Biochemist: The target is 7,8-dihydroneopterin aldolase: MFVQTVALKEVKFHAYHGFYPEEQLIGNHFLVDVEVTFTPKGNTEELEFTVNYEVINTVVTAEMKNTQKLLETVVKNILDQLISIYPFVTTAVVGIKKLHPPMPGEIGHSFVQLSYTSQK

The starting minibinder is: MLLTEAIVFYKFLEEKLPELLENFKKVYGKDDEEAESILALAYMLMRKGGGSAKQSAKYILWSIGDEKIKENIDEVVEEFAEFLKKELQ

Modelled complex:
């Protein structure tokens, strides 16, 4: 039995997601990681059971343009769409780093991640 | 006062980082008055949220700055701190 991984890592965005009002004015820089795993099928239909990382990029790009107050919402929306497009995935993980967030202290980044595991 | 500080921050950009300010106006599609309003408001909001003068400037400069600003961010922030000290004498 094989487990196949398809991922995009450190996808860079400037976007306006944020709880603080100054983030709506200036924006923030983000790194997005997406990783999915699935069991490949060994038959003539095997290609229909793969994940296209260009589709992952399209979903991520669209959601990074859909401004939200909470990154938790952004990761959830990305995950929901990917699971809908690729219902055969067994795990999916979306993580977002917000670089140099507008908080007291010397913080390199904040991080939000959501993981999905298929119950089937 | 907080508004005075924010105006000094904008003046710092005009005098010391004119290319960064011009790029900000181009990228954000803003004229001079809009750019001043946005940058001053962002600075004030950072300060109101508990950020120091340095932390407030650092966030904005890192966010709108090019690679050279980001690589030299601490030096630029120190230059702002000195500029602010002189302007508030």
């Amino acid at each position: 039995m094989f487990v196949q991984t398809v991922a995009l890592k450190e996808v860079k965005f400037h976007a306006y997601h944020g709880f603080y009002p100054e983030e709506q004015l200036i924006g923030n820089h983000f790194l997005v990681d997406v990783e999915v795993t699935f069991t490949p099928k060994g038959n003539t239909e095997e290609l229909e059971f793969t994940v296209n990382y260009e589709v992952i990029n399209t979903v991520v790009t669209a959601e990074m343009k859909n401004t939200q107050k909470l990154l938790e919402t952004v990761v959830k929306n990305i995950l929901d769409q990917l699971i809908s497009i690729y219902p055969f995935v067994t795990t999916a993980v979306v993580g977002i780093k917000k670089l140099h967030p507008p908080m007291p202290g010397e913080i390199g980044h904040s991080f939000v991640q959501l993981s999905y595991t298929s119950q089937k | 006062m907080l508004l005075t500080e924010a105006i000094v921050f904008y003046k710092f950009l005009e005098e010391k980082l004119p290319e960064l300010l011009e790029n900000f106006k181009k990228v954000y599609g803003k004229d001079d008055e809009e750019a001043e309003s946005i940058l001053a408001l962002a600075y004030m909001l950072m300060r109101k949220g508990g950020g120091s003068a340095k932390q407030s400037a650092k966030y904005i400069l890192w966010s709108i700055g090019d690679e050279k600003i980001k690589e030299n961010i601490d030096e630029v922030v120190e230059e702002f701190a000195e500029f602010l000290k002189k302007e508030l004498q």

Structural biologist: All structures and binding outcomes here are predicted by computation, not measured at the bench.

Biochemist: What happens when the binder takes Ala42Gln + Tyr59His?

Structural biologist: Ala42 rests on target Ile26, while Tyr59 touches target Glu22, Ile26 and Pro102 and hydrogen-bonds to the Gly27 backbone. Computed binding goes down sharply. No reliable complex emerges, and either mutation could be responsible.

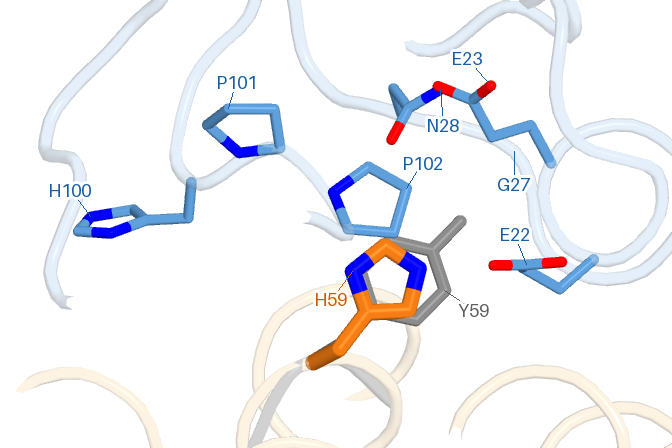
Binder Tyr59His, with the old side chain gray, the new one orange, and target residues including Glu22, Gly27 and Pro102 blue. These views use one predicted model apiece and draw its polar contacts as dashes; the text goes by what most predictions agree on, which may be fewer bonds.

Biochemist: And Leu41Ile + Tyr59Ser?

Structural biologist: Leu41 lies against target Leu25, and Tyr59 has the contacts just described. This candidate ranks far worse than the start, with no convincing placement. Losing the aromatic ring may matter, but that change is not isolated.

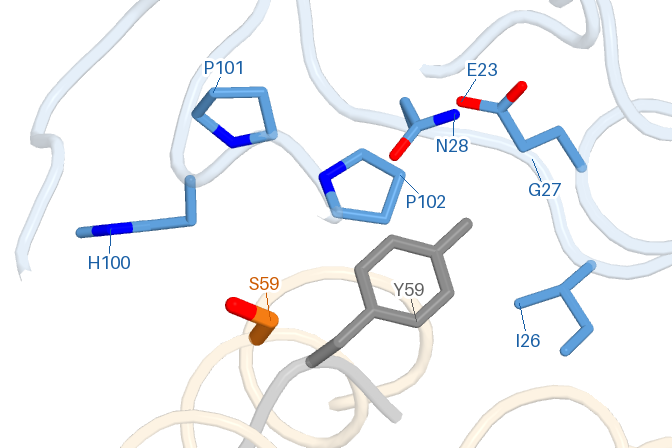
Binder Tyr59Ser near target Ile26, Gly27 and Pro102.

Biochemist: What about Leu45Asn + Trp62Ser?

Structural biologist: Leu45 covers target Pro21 and Glu22, and Trp62 meets target His29, Leu99 and His100. The pair is expected to hurt badly. The binding mode becomes uncertain, plausibly because smaller polar side chains bury less surface.

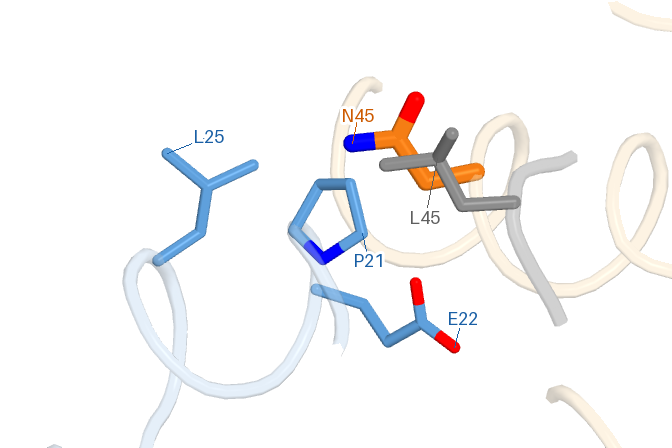
Binder Leu45Asn beside target Pro21, Glu22 and Leu25.

Biochemist: How does Tyr28Arg fare?

Structural biologist: Tyr28, in helix 2, touches target Tyr16 and hydrogen-bonds to target His14 and the Ile26 backbone. Computed binding goes up, making this the working design. Arginine hydrogen-bonds to target Tyr16 and the backbones of Leu25 and Ile26. Its reach and multiple donors probably suit the carbonyls at that target helix's end.

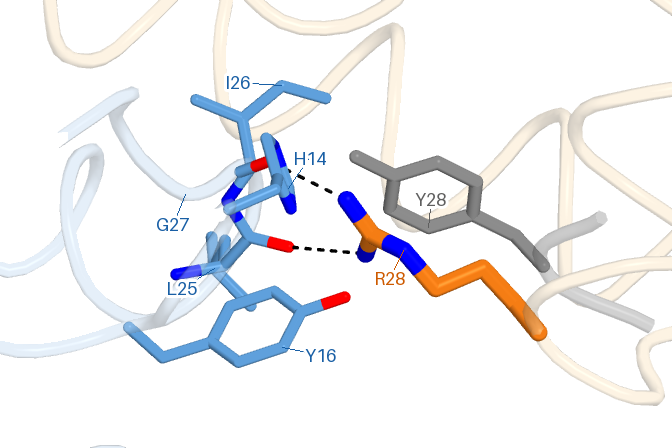
Binder Tyr28Arg among target His14, Tyr16, Leu25 and Ile26.

Biochemist: On that background, what does Ala42Met + Ile64Val do?

Structural biologist: Both positions face target Ile26. The candidate ranks worse. Both replacements touch Ile26 and methionine also reaches target Glu22, but binder Leu41 and Leu45 lose target Leu25 and Pro21, suggesting that helix 3 shifts.

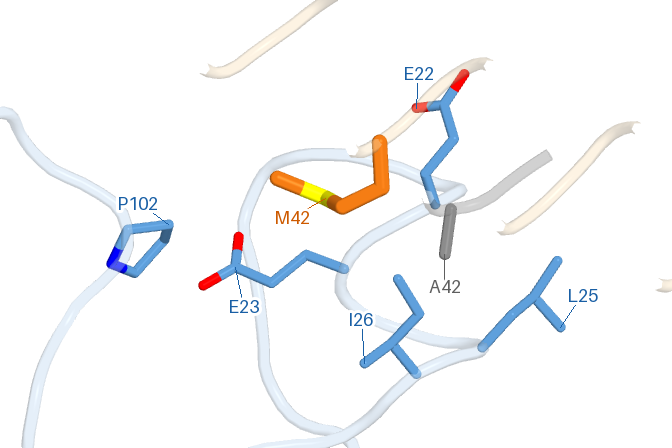
Binder Ala42Met near target Glu22, Leu25 and Ile26.

Biochemist: And Ile64Asp + Lys70Thr?

Structural biologist: Ile64 sits by target Ile26, and Lys70, in helix 5, hydrogen-bonds to target His29. This is a much poorer predicted binder, lacking a dependable docked structure. A charge beside a hydrophobic residue could be costly, as could the shortened reach at 70.

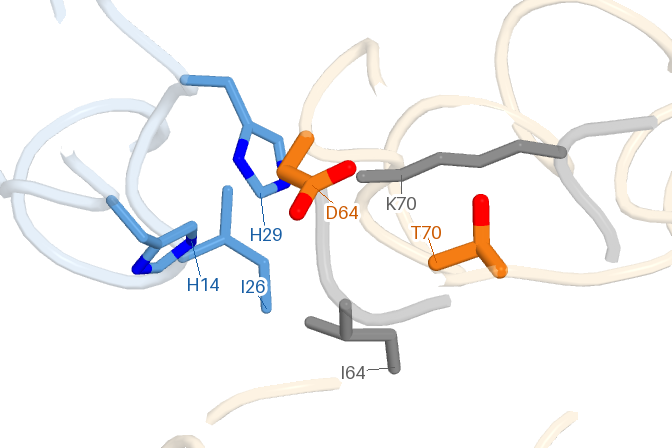
Binder Ile64Asp + Lys70Thr with target His14, Ile26 and His29.

Biochemist: What comes of Leu45Tyr + Tyr59Met?

Structural biologist: Leu45 lies by target Pro21 and Glu22, while Tyr59 now contacts target Ile26, Asn28 and Pro102. Computed binding goes far down. Without a trustworthy complex, contacts cannot explain why.

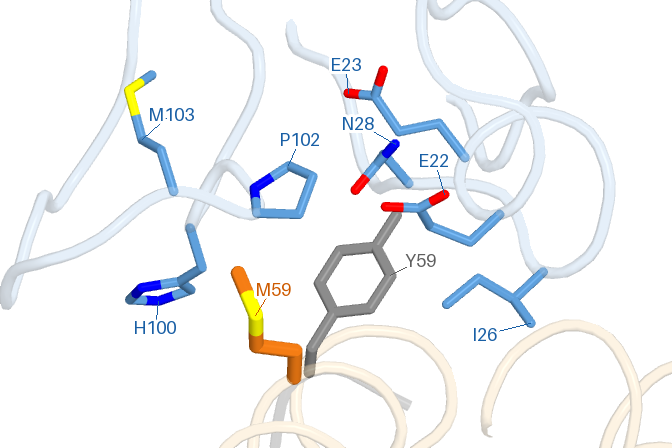
Binder Tyr59Met near target Ile26, Asn28 and Pro102.

Biochemist: What about Leu39Tyr alone?

Structural biologist: Leu39, in helix 3, only grazes target Ile26. The mutation is expected to hurt. Tyrosine makes fuller contact there, but binder Phe24 loses that same residue and binder Trp62 loses its hydrogen bond to target His100, apparently a poor trade.

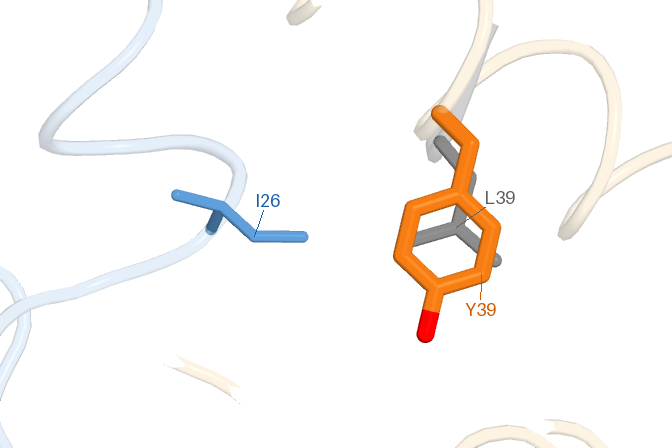
Binder Leu39Tyr beside target Ile26.

Biochemist: And Ala42Leu?

Structural biologist: Alanine's methyl group sits against target Ile26. With leucine, the candidate ranks far worse and cannot be placed reliably. The space is probably too tight for it.

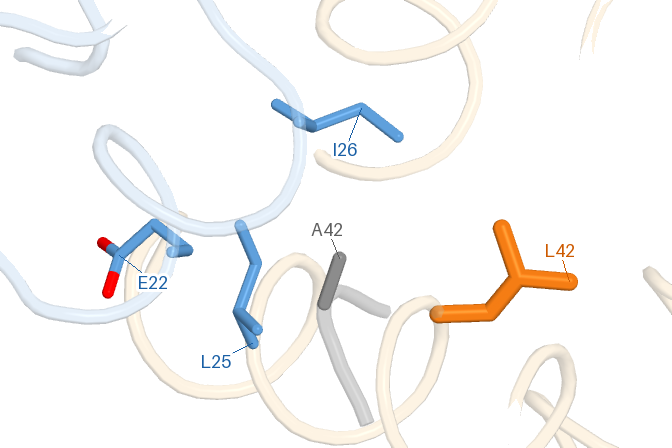
Binder Ala42Leu facing target Glu22, Leu25 and Ile26.

Biochemist: How does Arg28Leu compare?

Structural biologist: Arg28 hydrogen-bonds to target Tyr16 and the Leu25 and Ile26 backbones. Computed binding goes down. Leucine merely brushes Tyr16 and its side chain cannot form those bonds, suggesting that this position needs a donor.

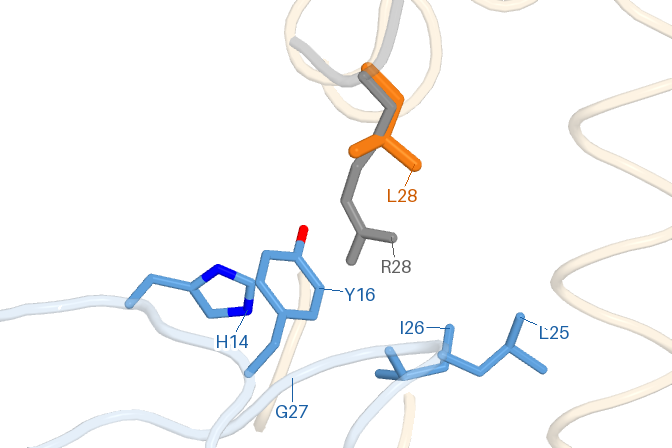
Binder Arg28Leu near target Tyr16, Leu25 and Ile26.

Biochemist: What happens with Gly49Arg + Ser63Asn?

Structural biologist: Gly49, in helix 3, has no consistent partner. Ser63, in helix 4, hydrogen-bonds to target His14, Ile26, Gly27 and His29. The candidate ranks better, and both mutations join the working design. Arg49 lies against target Tyr20, forms a salt bridge with Glu22 and bonds to the Pro102 backbone. Asn63 keeps only the backbone hydrogen bond to target His29, while touching it and Ile26. The arginine's contacts offer a plausible reason, but the contributions are not separated.

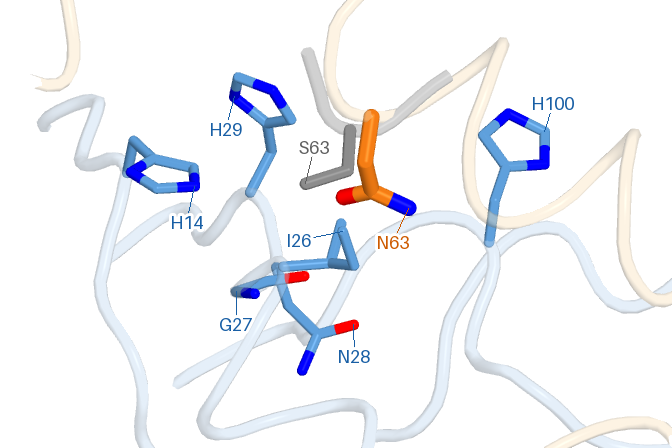
Binder Ser63Asn beside target His14, Ile26, Gly27 and His29.

Biochemist: From there, what about Ala42Met + Asn63Thr?

Structural biologist: Ala42 now touches target Leu25 and Ile26, and Asn63 target Ile26 and His29. Computed binding goes down steeply. Thr63 retains the backbone bond and Met42 adds target Glu22, but binder Leu41 and Leu45 again lose target Leu25 and Pro21. That repetition hints at crowding by methionine.

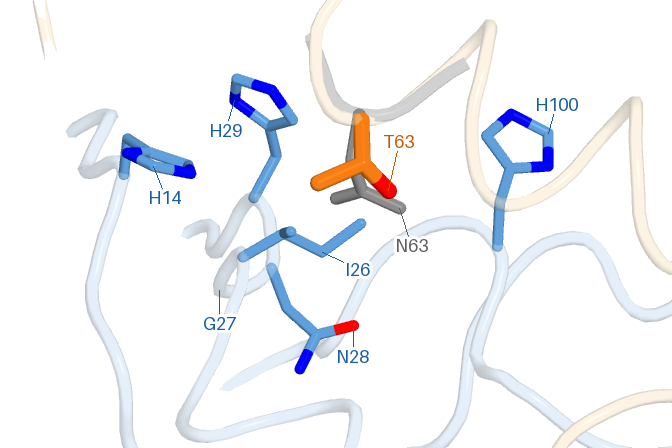
Binder Asn63Thr near target Ile26 and His29.

Biochemist: What if Arg28Tyr restores the starting residue?

Structural biologist: Here Arg28 hydrogen-bonds to target His14, Tyr16 and the Ile26 backbone. The candidate ranks about the same, so arginine stays. Tyrosine keeps the His14 and Ile26 bonds and lies against Tyr16. Either donor seems to serve here, so arginine's earlier advantage may depend on its surroundings.

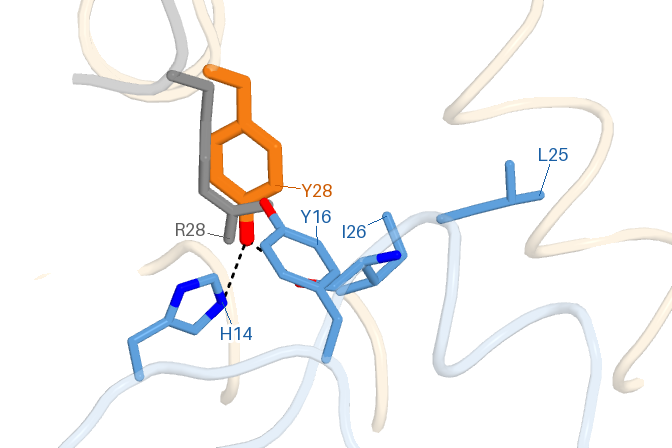
Binder Arg28Tyr among target His14, Tyr16 and Ile26.

Biochemist: And Arg28Tyr + Ala42Leu?

Structural biologist: Arg28 has those same bonds, and Ala42 meets target Leu25 and Ile26. The result is a far poorer predicted binder. Tyr28 holds the target Ile26 backbone and Leu42 reaches target Glu22, but helix 3 neighbours lose target Leu25 and Pro21. Since Arg28Tyr alone is neutral, leucine's bulk is the likely cause.

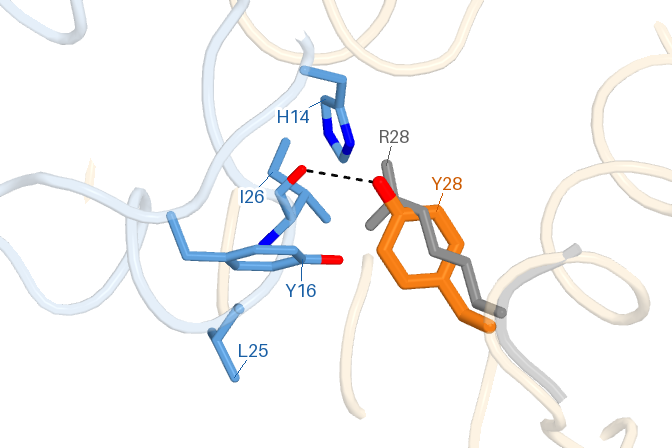
Binder Arg28Tyr with target His14, Tyr16, Leu25 and Ile26.

Biochemist: What does Ile60Tyr do?

Structural biologist: Ile60, in helix 4, presses on target Ile26. This mutation is expected to hurt greatly. Tyrosine keeps that contact, but binder Tyr59 slips off Ile26 toward target Pro101, and binder Met46 loses target Glu22. The larger ring seems to displace its neighbours.

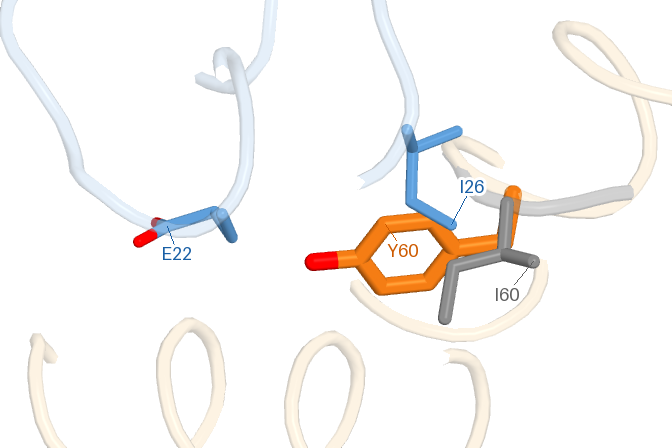
Binder Ile60Tyr near target Glu22 and Ile26.

Biochemist: How about Ala42Val?

Structural biologist: Ala42 still rests on target Leu25 and Ile26. Computed binding goes up, and valine enters the working design. It keeps both contacts and adds target Glu22. Being shorter than leucine or methionine, it probably fills the space without prying neighbours away.

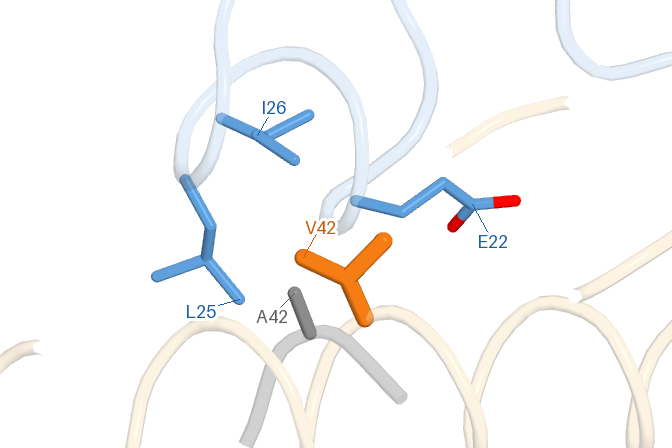
Binder Ala42Val facing target Glu22, Leu25 and Ile26.

Biochemist: And Val42Ala + Gly51Phe?

Structural biologist: Val42 touches target Glu22, Leu25 and Ile26, while Gly51, in a loop, makes no lasting contact. This is a better predicted binder and becomes the working design. Ala42 gives up Glu22, but Phe51 lies across target Pro102, Met103 and Pro104. Because alanine alone ranks below valine, the gain points to phenylalanine covering that nonpolar loop.

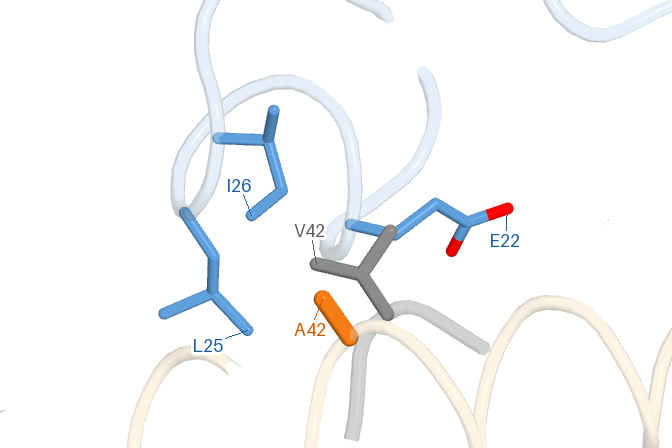
Binder Val42Ala beside target Glu22, Leu25 and Ile26.

Biochemist: What about Ile38Thr + Trp62Glu?

Structural biologist: Ile38 contacts target Leu25, and Trp62 target His29 and His100. The candidate ranks worse. Thr38 still meets Leu25, but Glu62 keeps only His100. Reduced hydrophobic surface at either position could account for it.

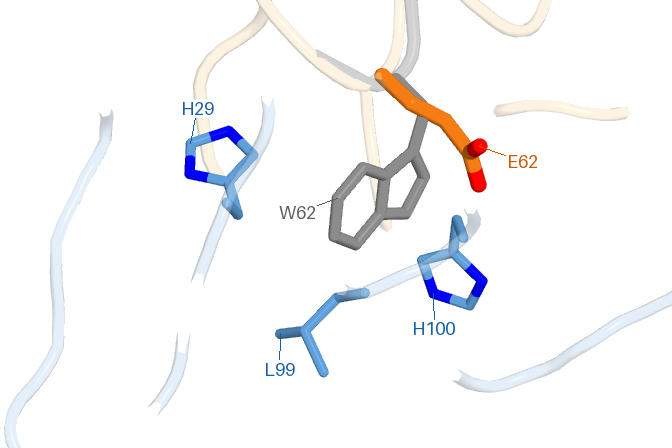
Binder Trp62Glu near target His29, Leu99 and His100.

Biochemist: Which design ranks best overall?

Structural biologist: The one carrying Tyr28Arg + Gly49Arg + Gly51Phe + Ser63Asn. It ranks far better than the start, and its interface is predicted with confidence. Its sequence is: MLLTEAIVFYKFLEEKLPELLENFKKVRGKDDEEAESILALAYMLMRKRGFSAKQSAKYILWNIGDEKIKENIDEVVEEFAEFLKKELQ

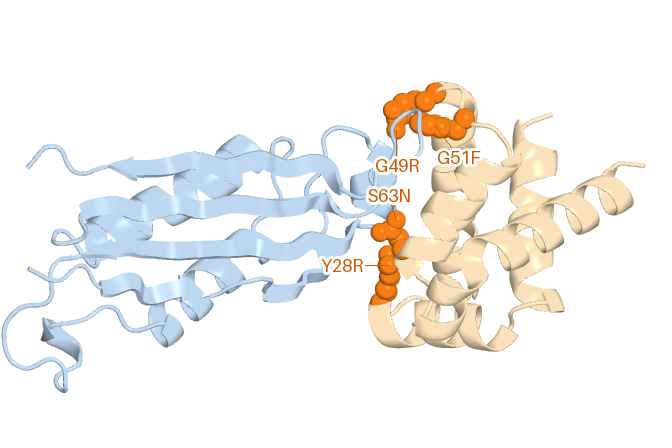
The final complex, with the target pale blue, the binder pale orange, and side chains differing from the start as orange spheres.

Biochemist: So what does this target want from a binder?

Structural biologist: The predictions favor snug hydrophobic packing around target Leu25 and Ile26, supplied by binder Ile38, Leu41, Ile60 and a small residue at 42. Valine outranks alanine there, though it is untested alongside Phe51. Binder Leu45 and Met46 extend this surface over target Pro21, Glu22 and Pro102.

Around that core, they favor a long hydrogen-bond donor at binder 28 and a phenylalanine at 51 against the target's proline-rich loop. Binder Arg49, opposite target Glu22, and Asn63, beside target His29, are supported as a pair. The binder's aromatics Tyr59 and Trp62 look worth keeping, although neither is mutated alone.

They disfavor leucine and probably methionine at binder 42, tyrosine at 39 or 60, leucine at 28, and possibly a negative charge at 64. Near target Ile26, a bulkier side chain can gain a contact while costing its neighbours theirs.